Fitting a nanobody to a Syntrophomonadaceae nucleic acid-binding protein

How can a binder grip a surface where acidic, basic and aromatic side chains lie close together? It must pair charges without crowding like against like, and cover greasy surface without stranding polar groups away from water. That is the problem posed by this site on a nucleic acid-binding protein from Syntrophomonadaceae. All structures and binding changes here come from a computer model's assessment of predicted interfaces, not from measurement.

The target sequence, which may be one domain of the protein: MFNYNEFYWQKINKNELFMQYCSPCKCFVFYPRERCPHCLKSTLEWKKMSGKGRIYSYTTVHVSSLPDFDNKTPYIYAIVELDEGPRMPTNIYNCSPETVSVDMPVKLDFIERNDKKLPIFVPFFELEK

The starting nanobody: QVQLVESGGGLVRTGGSLRLSCAASGSIVDMGVVKWYRQAPGLQREWIATIRIGGRPSYASSVEGRFTGSRENEETVYLYLNNLEPEDTAVYYCEVYDFDDGAYYWGQGTQVTVSS

Here is the predicted structure of the unmutated complex.
């Protein structure tokens, strides 16, 4: 029996972001699961994500009730829209609250916290090829 | 190796319209994500649109409502440029991300010139 959450986090520990894709529905699913939430069939296949996207929305959190973030305010909470289309909640690092903006290009990175890797995003300015 | 070809550029008057094409040349590639950029002389490249297989397109605020992307088939994507202004003058590029091989491909661009 395959543990869908375990697969996701095993890949994160290897600095890889995977999401499930339903070919009949042509959609990505962020939260790991057995069946596509649209067609309800067992059609999901894991795809490695590019790790590139843009900030869809963000907020600066100045006061947090979460224990892991109590001494890390202010921080930027964001929804990132990946190039592939799915959106995911995350934090933006290496970016000041004064410079963050909607549509800002970002790339996937990883941070270690309490012996676990967590996916985060940082500003990414594409240089000319 | 995949070669992308942009086409459909040209000279048009203010308020005119053009249809740009992004097509794979010499091979079959799944154009899962097609991003359009433009670059005017002396300026940095500007992202303007993202067209996805199975997903909603995204547009930069500078072109939203005037530009519309559509997918013709697995190898061809169009960008319709409407109500063109002189500030839209630039070389337009497409960039393709293939879901299966995880690679990005890039074209040489097509010139759009909007006269007043």
């Amino acid at each position: 029996m395959f543990n869908y959450n375990e697969f996701y986090w095993q890949k994160i520990n290897k600095n890889e972001l995977f999401m499930q894709y339903c070919s009949p529905c042509k959609c990505f699913v962020f939260y790991p699961r057995e069946r596509c939430p649209h067609c309800l069939k067992s059609t999901l296949e894991w795809k490695k994500m590019s790790g590139k996207g843009r900030i869809y929305s963000y907020t600066t959190v100045h006061v947090s009730s979460l224990p892991d973030f109590d001494n890390k305010t202010p921080y930027i909470y964001a929804i990132v829209e990946l190039d592939e289309g799915p959106r995911m909640p995350t934090n933006i690092y290496n970016c000041s609250p004064e410079t963050v903006s909607v549509d800002m290009p970002v790339k996937l990175d990883f941070i270690e916290r309490n012996d676990k890797k967590l996916p985060i995003f940082v500003p990414f300015f594409e240089l000319e090829k | 190796q995949v070669q992308l070809v942009e086409s459909g550029g040209g000279l048009v008057r203010t308020g005119g319209s053009l249809r740009l094409s992004c097509a794979a040349s010499g091979s079959i590639v799944d154009m899962g994500v097609v991003k359009w950029y433009r670059q005017a002389p002396g300026l940095q490249r500007e992202w303007i649109a993202t067209i996805r297989i199975g997903g909603r397109p995204s547009y930069a605020s500078s072109v939203e409502g005037r530009f519309t992307g559509s997918r013709e088939n697995e190898e061809t994507v169009y960008l319709y440029l409407n109500n063109l202004e002189p500030e839209d003058t630039a070389v337009y590029y497409c960039e393709v991300y293939d879901f299966d091989d995880g690679a990005y491909y890039w074209g040489q661009g097509t010139q759009v010139t909007v006269s007043s």

Numbering runs sequentially along each chain, without an antibody scheme. Initially, the binder's K35 and R52 form salt bridges with target acids, its D100 pairs with target K47, and its Y97 and F99 lie against the target from the CDR3 loop. Every swap is in the binder, and each variant is built on and compared with the working design, the best so far.

What happens with Y97→D and D100→N, both in CDR3? Prediction: the variant binds much worse. Y97 had rested against target S50 and E84, while D100 paired with target K47. The variant has no reliable pose, so its contacts are unknown. Placing an acid near E84 and neutralizing the partner of K47 could both be costly.

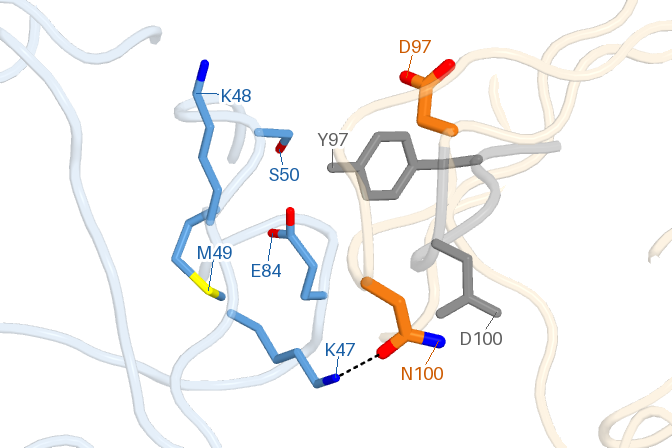
Y97→D and D100→N near target K47, S50 and E84, with old side chains gray, new ones orange and target residues blue. The close-ups each come from a single predicted structure, whose polar contacts are dashed; the description keeps to bonds found in a majority of the models.

How about R52→K in CDR2 with Y97→E? Prediction: binding is far weaker, and the model cannot place the binder with confidence. R52 had formed a salt bridge with target E81 and a hydrogen bond to the backbone of target D83. Lysine keeps the charge but lacks arginine's broad hydrogen-bonding head. The acid at 97 is an equally plausible cause.

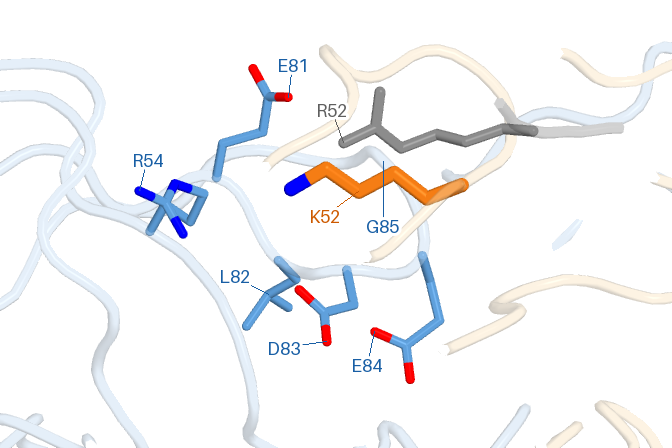
R52→K beside target E81, D83 and G85.

What does D30→F in CDR1 do alone? Prediction: it binds better, and becomes the working design. The aspartate had no consistent contact, whereas phenylalanine grazes target Y21. Elsewhere, binder Y97 gains target M49 and binder F99 gains target K47, though binder S58 loses its hydrogen bond to target E81. A nonpolar group probably suits the aromatic neighbor, but such a light touch may not explain the whole gain.

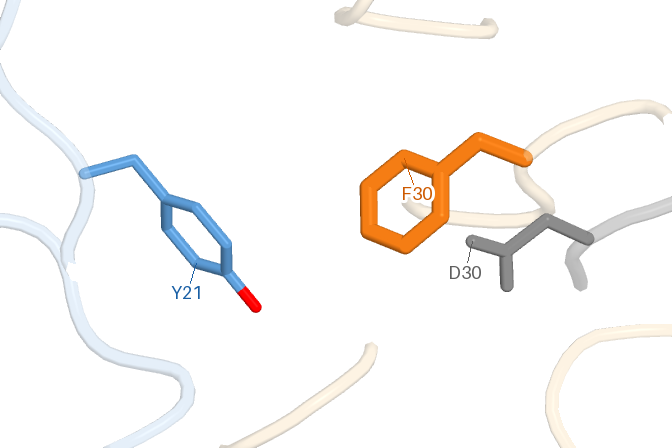
D30→F next to target Y21.

What follows from V33→A in CDR1 and F99→L in CDR3? Prediction: the pair binds better, and both swaps are kept. Valine touched target D83 and E84, and alanine holds on to D83. Leucine retains the phenylalanine's contacts with target F28 and K47, giving up Y21 and E84. Binder T50 now meets D83, and binder R52 settles against target E81. Smaller side chains may let the loops seat more closely, though neither swap can be credited alone.

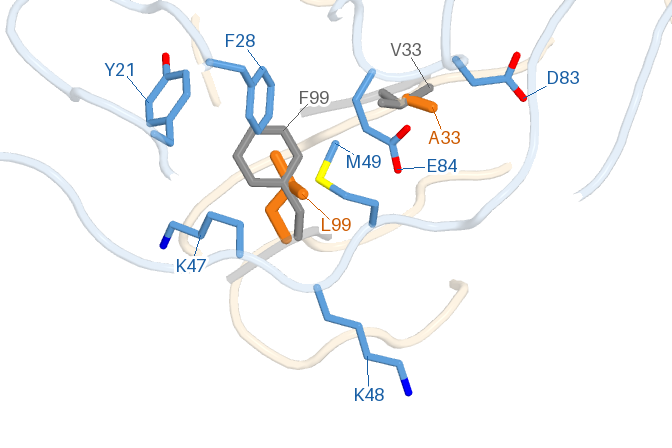
F99→L and V33→A with target Y21, F28, K47, D83 and E84.

And R52→N with Y97→F? Prediction: this variant binds much worse, with no dependable pose. In the working design, R52 lies along target E81, D83, E84 and G85, forming a salt bridge with D83 and a hydrogen bond to the L82 backbone. Y97 hydrogen-bonds to the backbone of target K48. Asparagine is short and neutral, and phenylalanine has no hydroxyl, so each may remove a polar anchor.

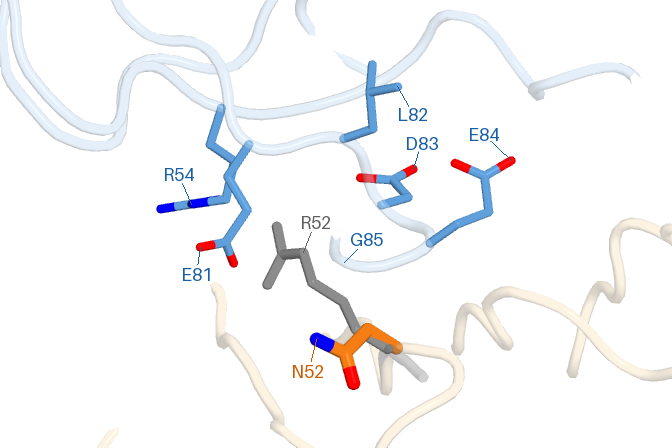
R52→N beside target E81, L82, D83 and E84.

Where do F30→I and the CDR3 swap Y104→D lead? Prediction: binding improves, making this the working design. Isoleucine stays against target Y21 but drops the phenylalanine's contact with target K47. Y104 only brushed target S50 and K52, and the aspartate has no lasting contact. Meanwhile binder I53 and framework E74 reach target K26, the latter through a salt bridge. The benefit may come from this resettling, whichever swap drives it.

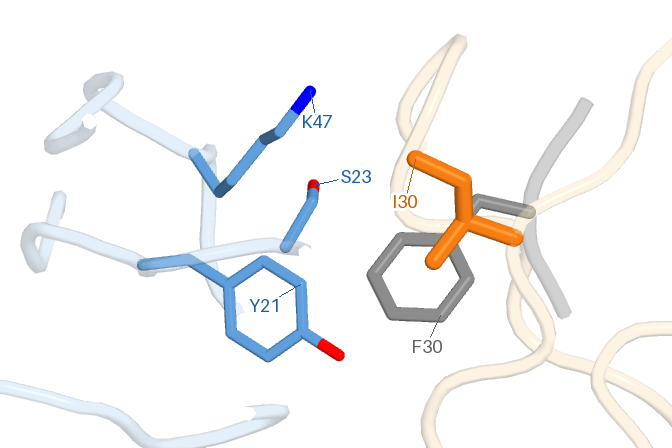
F30→I near target Y21, S23 and K47.

What about I51→T in CDR2 with D100→F? Prediction: binding falls sharply, and no trustworthy pose emerges. I51 only skimmed target D83, and D100 by now only skims target K47, so direct contacts explain little. Isoleucine may support its own loop, or the acid may help near the lysine even without close pairing.

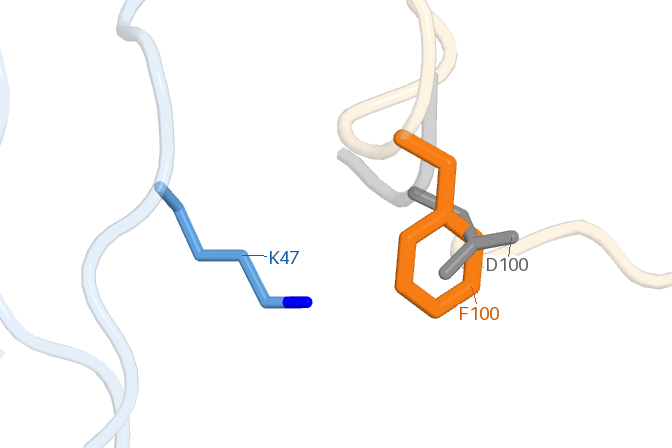
D100→F near target K47, overlaid on the earlier design's pose.

How do R52→D and L99→Q fare? Prediction: they bind far worse, leaving the pose unresolved. R52 had bridged to target E81 and D83, which would be expected to repel an aspartate. L99 had leaned on target F28 and K47, and a polar amide is probably a poorer partner for that ring and the lysine's hydrocarbon stem.

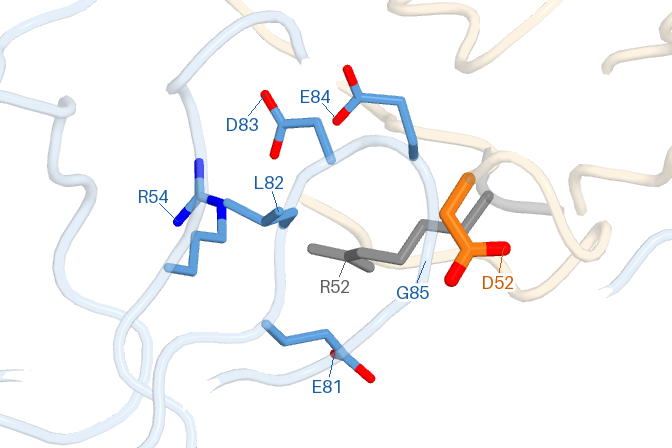
R52→D by target E81, D83 and E84, overlaid on the earlier design's pose.

What comes of I28→S in CDR1 and I53→A in CDR2? Prediction: the variant binds worse. Binder position 28 makes no steady contact either way. Alanine at 53 preserves the backbone hydrogen bond with target E84 but loses the isoleucine's packing against target Y21, K26 and F28. Binder T50 also leaves target D83. The lost nonpolar cover is the likeliest cause.

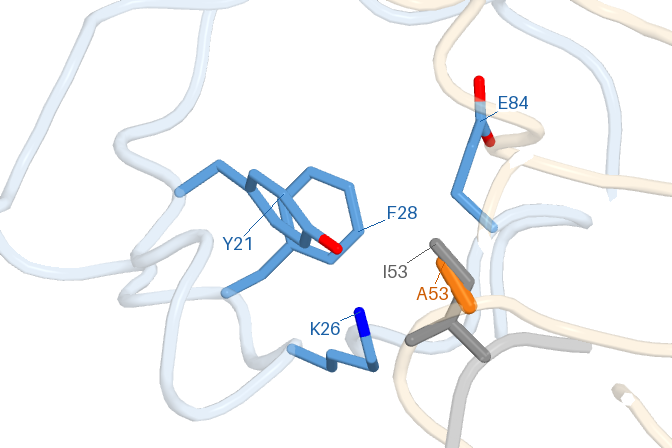
I53→A with target Y21, K26, F28 and E84.

What of G32→L in CDR1 with Y97→I? Prediction: binding is much poorer, without a credible pose. G32 sat just within reach of target E84, where leucine may not fit. Isoleucine at 97 has no side-chain group to bond with the backbone of target K48, and may not span target M49, S50 and E84 as tyrosine did.

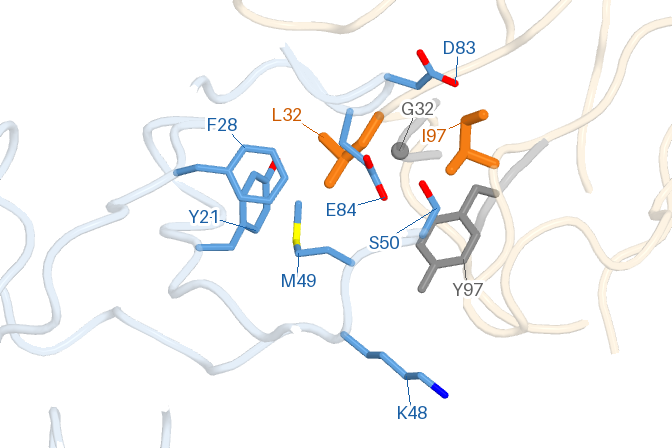
Y97→I and G32→L near target K48, M49, S50 and E84, overlaid on the earlier design's pose.

What if S58→Y in CDR2 accompanies Y97→D? Prediction: the pair binds much worse, and its placement is uncertain. S58 had only a glancing contact with target R54, so the effect of a ring there is hard to judge. Aspartate at 97 again replaces a broad, hydrogen-bonding ring with a short acid near target E84, which probably contributes.

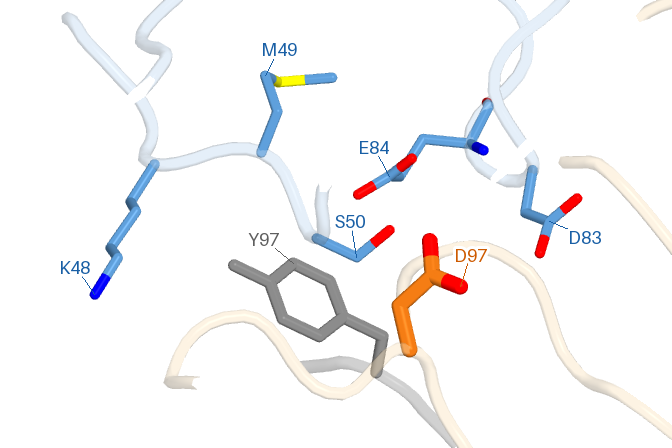
Y97→D beside target K48, M49, S50 and E84, overlaid on the earlier design's pose.

How does the site take T50→N in CDR2 and L99→H? Prediction: binding weakens greatly, and the model settles on no firm pose. Binder T50 had nestled against target D83, and L99 against target F28 and K47. Histidine, like glutamine, brings polarity to a nonpolar contact, although the change beside D83 could also be responsible.

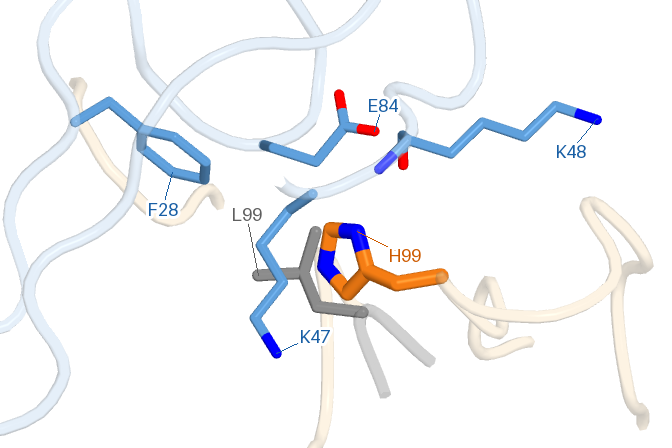
L99→H near target F28 and K47, overlaid on the earlier design's pose.

What results from T50→H with R52→N? Prediction: this variant binds far worse. Histidine makes only faint contact with target D83. Asparagine still touches target E84 and G85, but the arginine's salt bridges to E81 and D83 and its hydrogen bond to the L82 backbone are gone. Binder A33 and I53 lose contacts too. This suggests that occupying the spot is not enough without arginine's reach and charge.

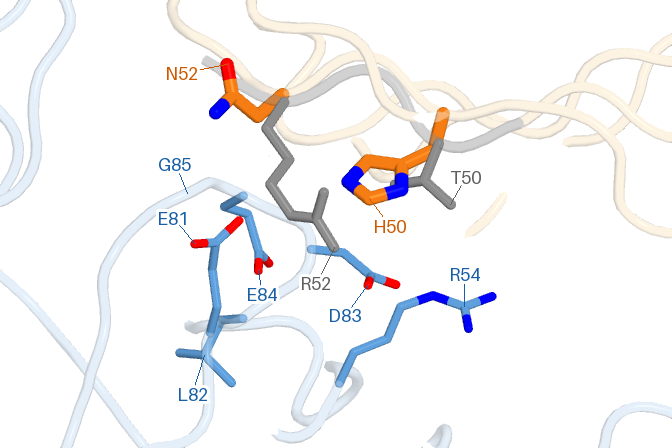
R52→N and T50→H beside target E81, L82, D83 and E84.

And I53→F together with Y97→H? Prediction: it binds worse. Phenylalanine keeps target K26 but loses Y21, F28 and the backbone bond with E84, and binder E74 loses its salt bridge to K26. Histidine hydrogen-bonds to the backbone of target K48 and S50, though it no longer touches E84. Being a ring that can donate a hydrogen bond may explain why this loss is milder than with the other replacements at 97, but the accompanying swaps differ.

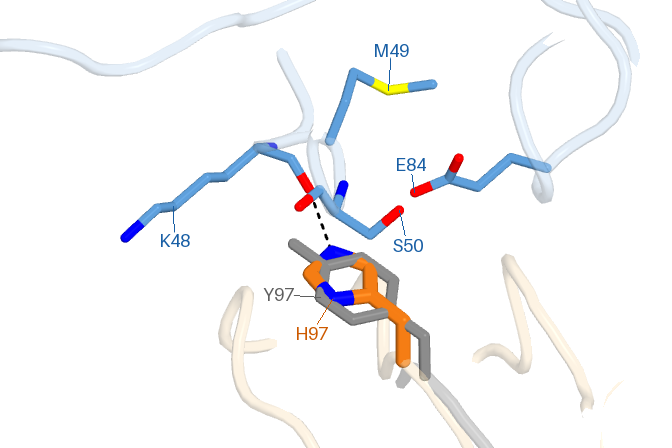
Y97→H with target K48, M49, S50 and E84.

What do K35→I in CDR1 and I51→L do? Prediction: the variant binds worse. K35 formed salt bridges with target D83 and E126, while isoleucine merely grazes D83. Position 51 touches D83 lightly before and after, so the missing positive charge is the more likely explanation.

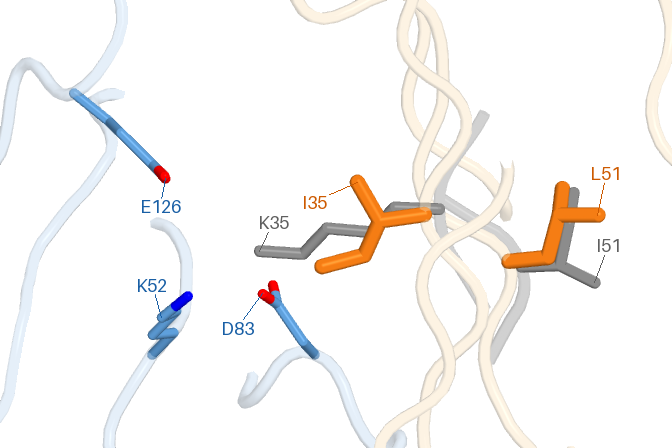
K35→I and I51→L near target K52, D83 and E126.

The best design overall is the one reached with F30→I and Y104→D. It differs from the start by D30→I, V33→A, F99→L and Y104→D, has a confidently modelled interface, and is predicted to bind much better.

Its sequence: QVQLVESGGGLVRTGGSLRLSCAASGSIVIMGAVKWYRQAPGLQREWIATIRIGGRPSYASSVEGRFTGSRENEETVYLYLNNLEPEDTAVYYCEVYDLDDGADYWGQGTQVTVSS

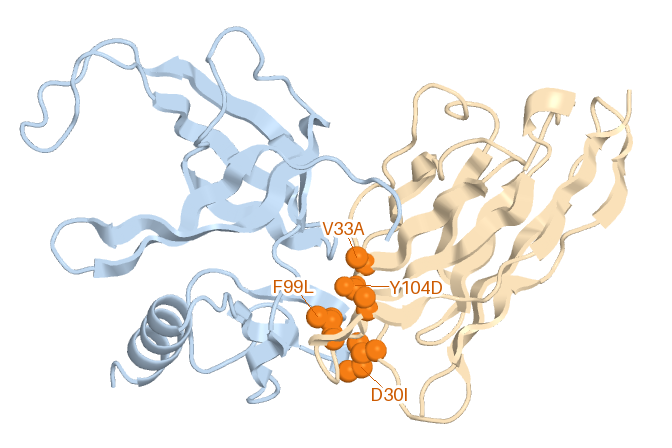
The whole final complex, with the target pale blue, the binder pale orange and side chains that differ from the start as orange spheres.

What does this target want from a binder? The predictions favor long, positive side chains facing its acids: arginine at binder 52 for target E81 and D83, and lysine at 35 for target D83 and E126. They favor tyrosine at 97, lying along the target's K48 to S50 and bonding to its backbone. Around target Y21 and F28, they favor medium aliphatic groups, namely isoleucine at binder 30 and 53 and leucine at 99, with a small alanine at 33 beside the acidic loop. The binder's framework adds Y37 against target E126, W47 against target R54 and E74 against target K26.

Most swaps came in pairs, so individual preferences remain inferences. With that caution, the predictions argue against losing either positive anchor, replacing the tyrosine at 97, putting polar groups at 99, or making position 53 much smaller or bulkier.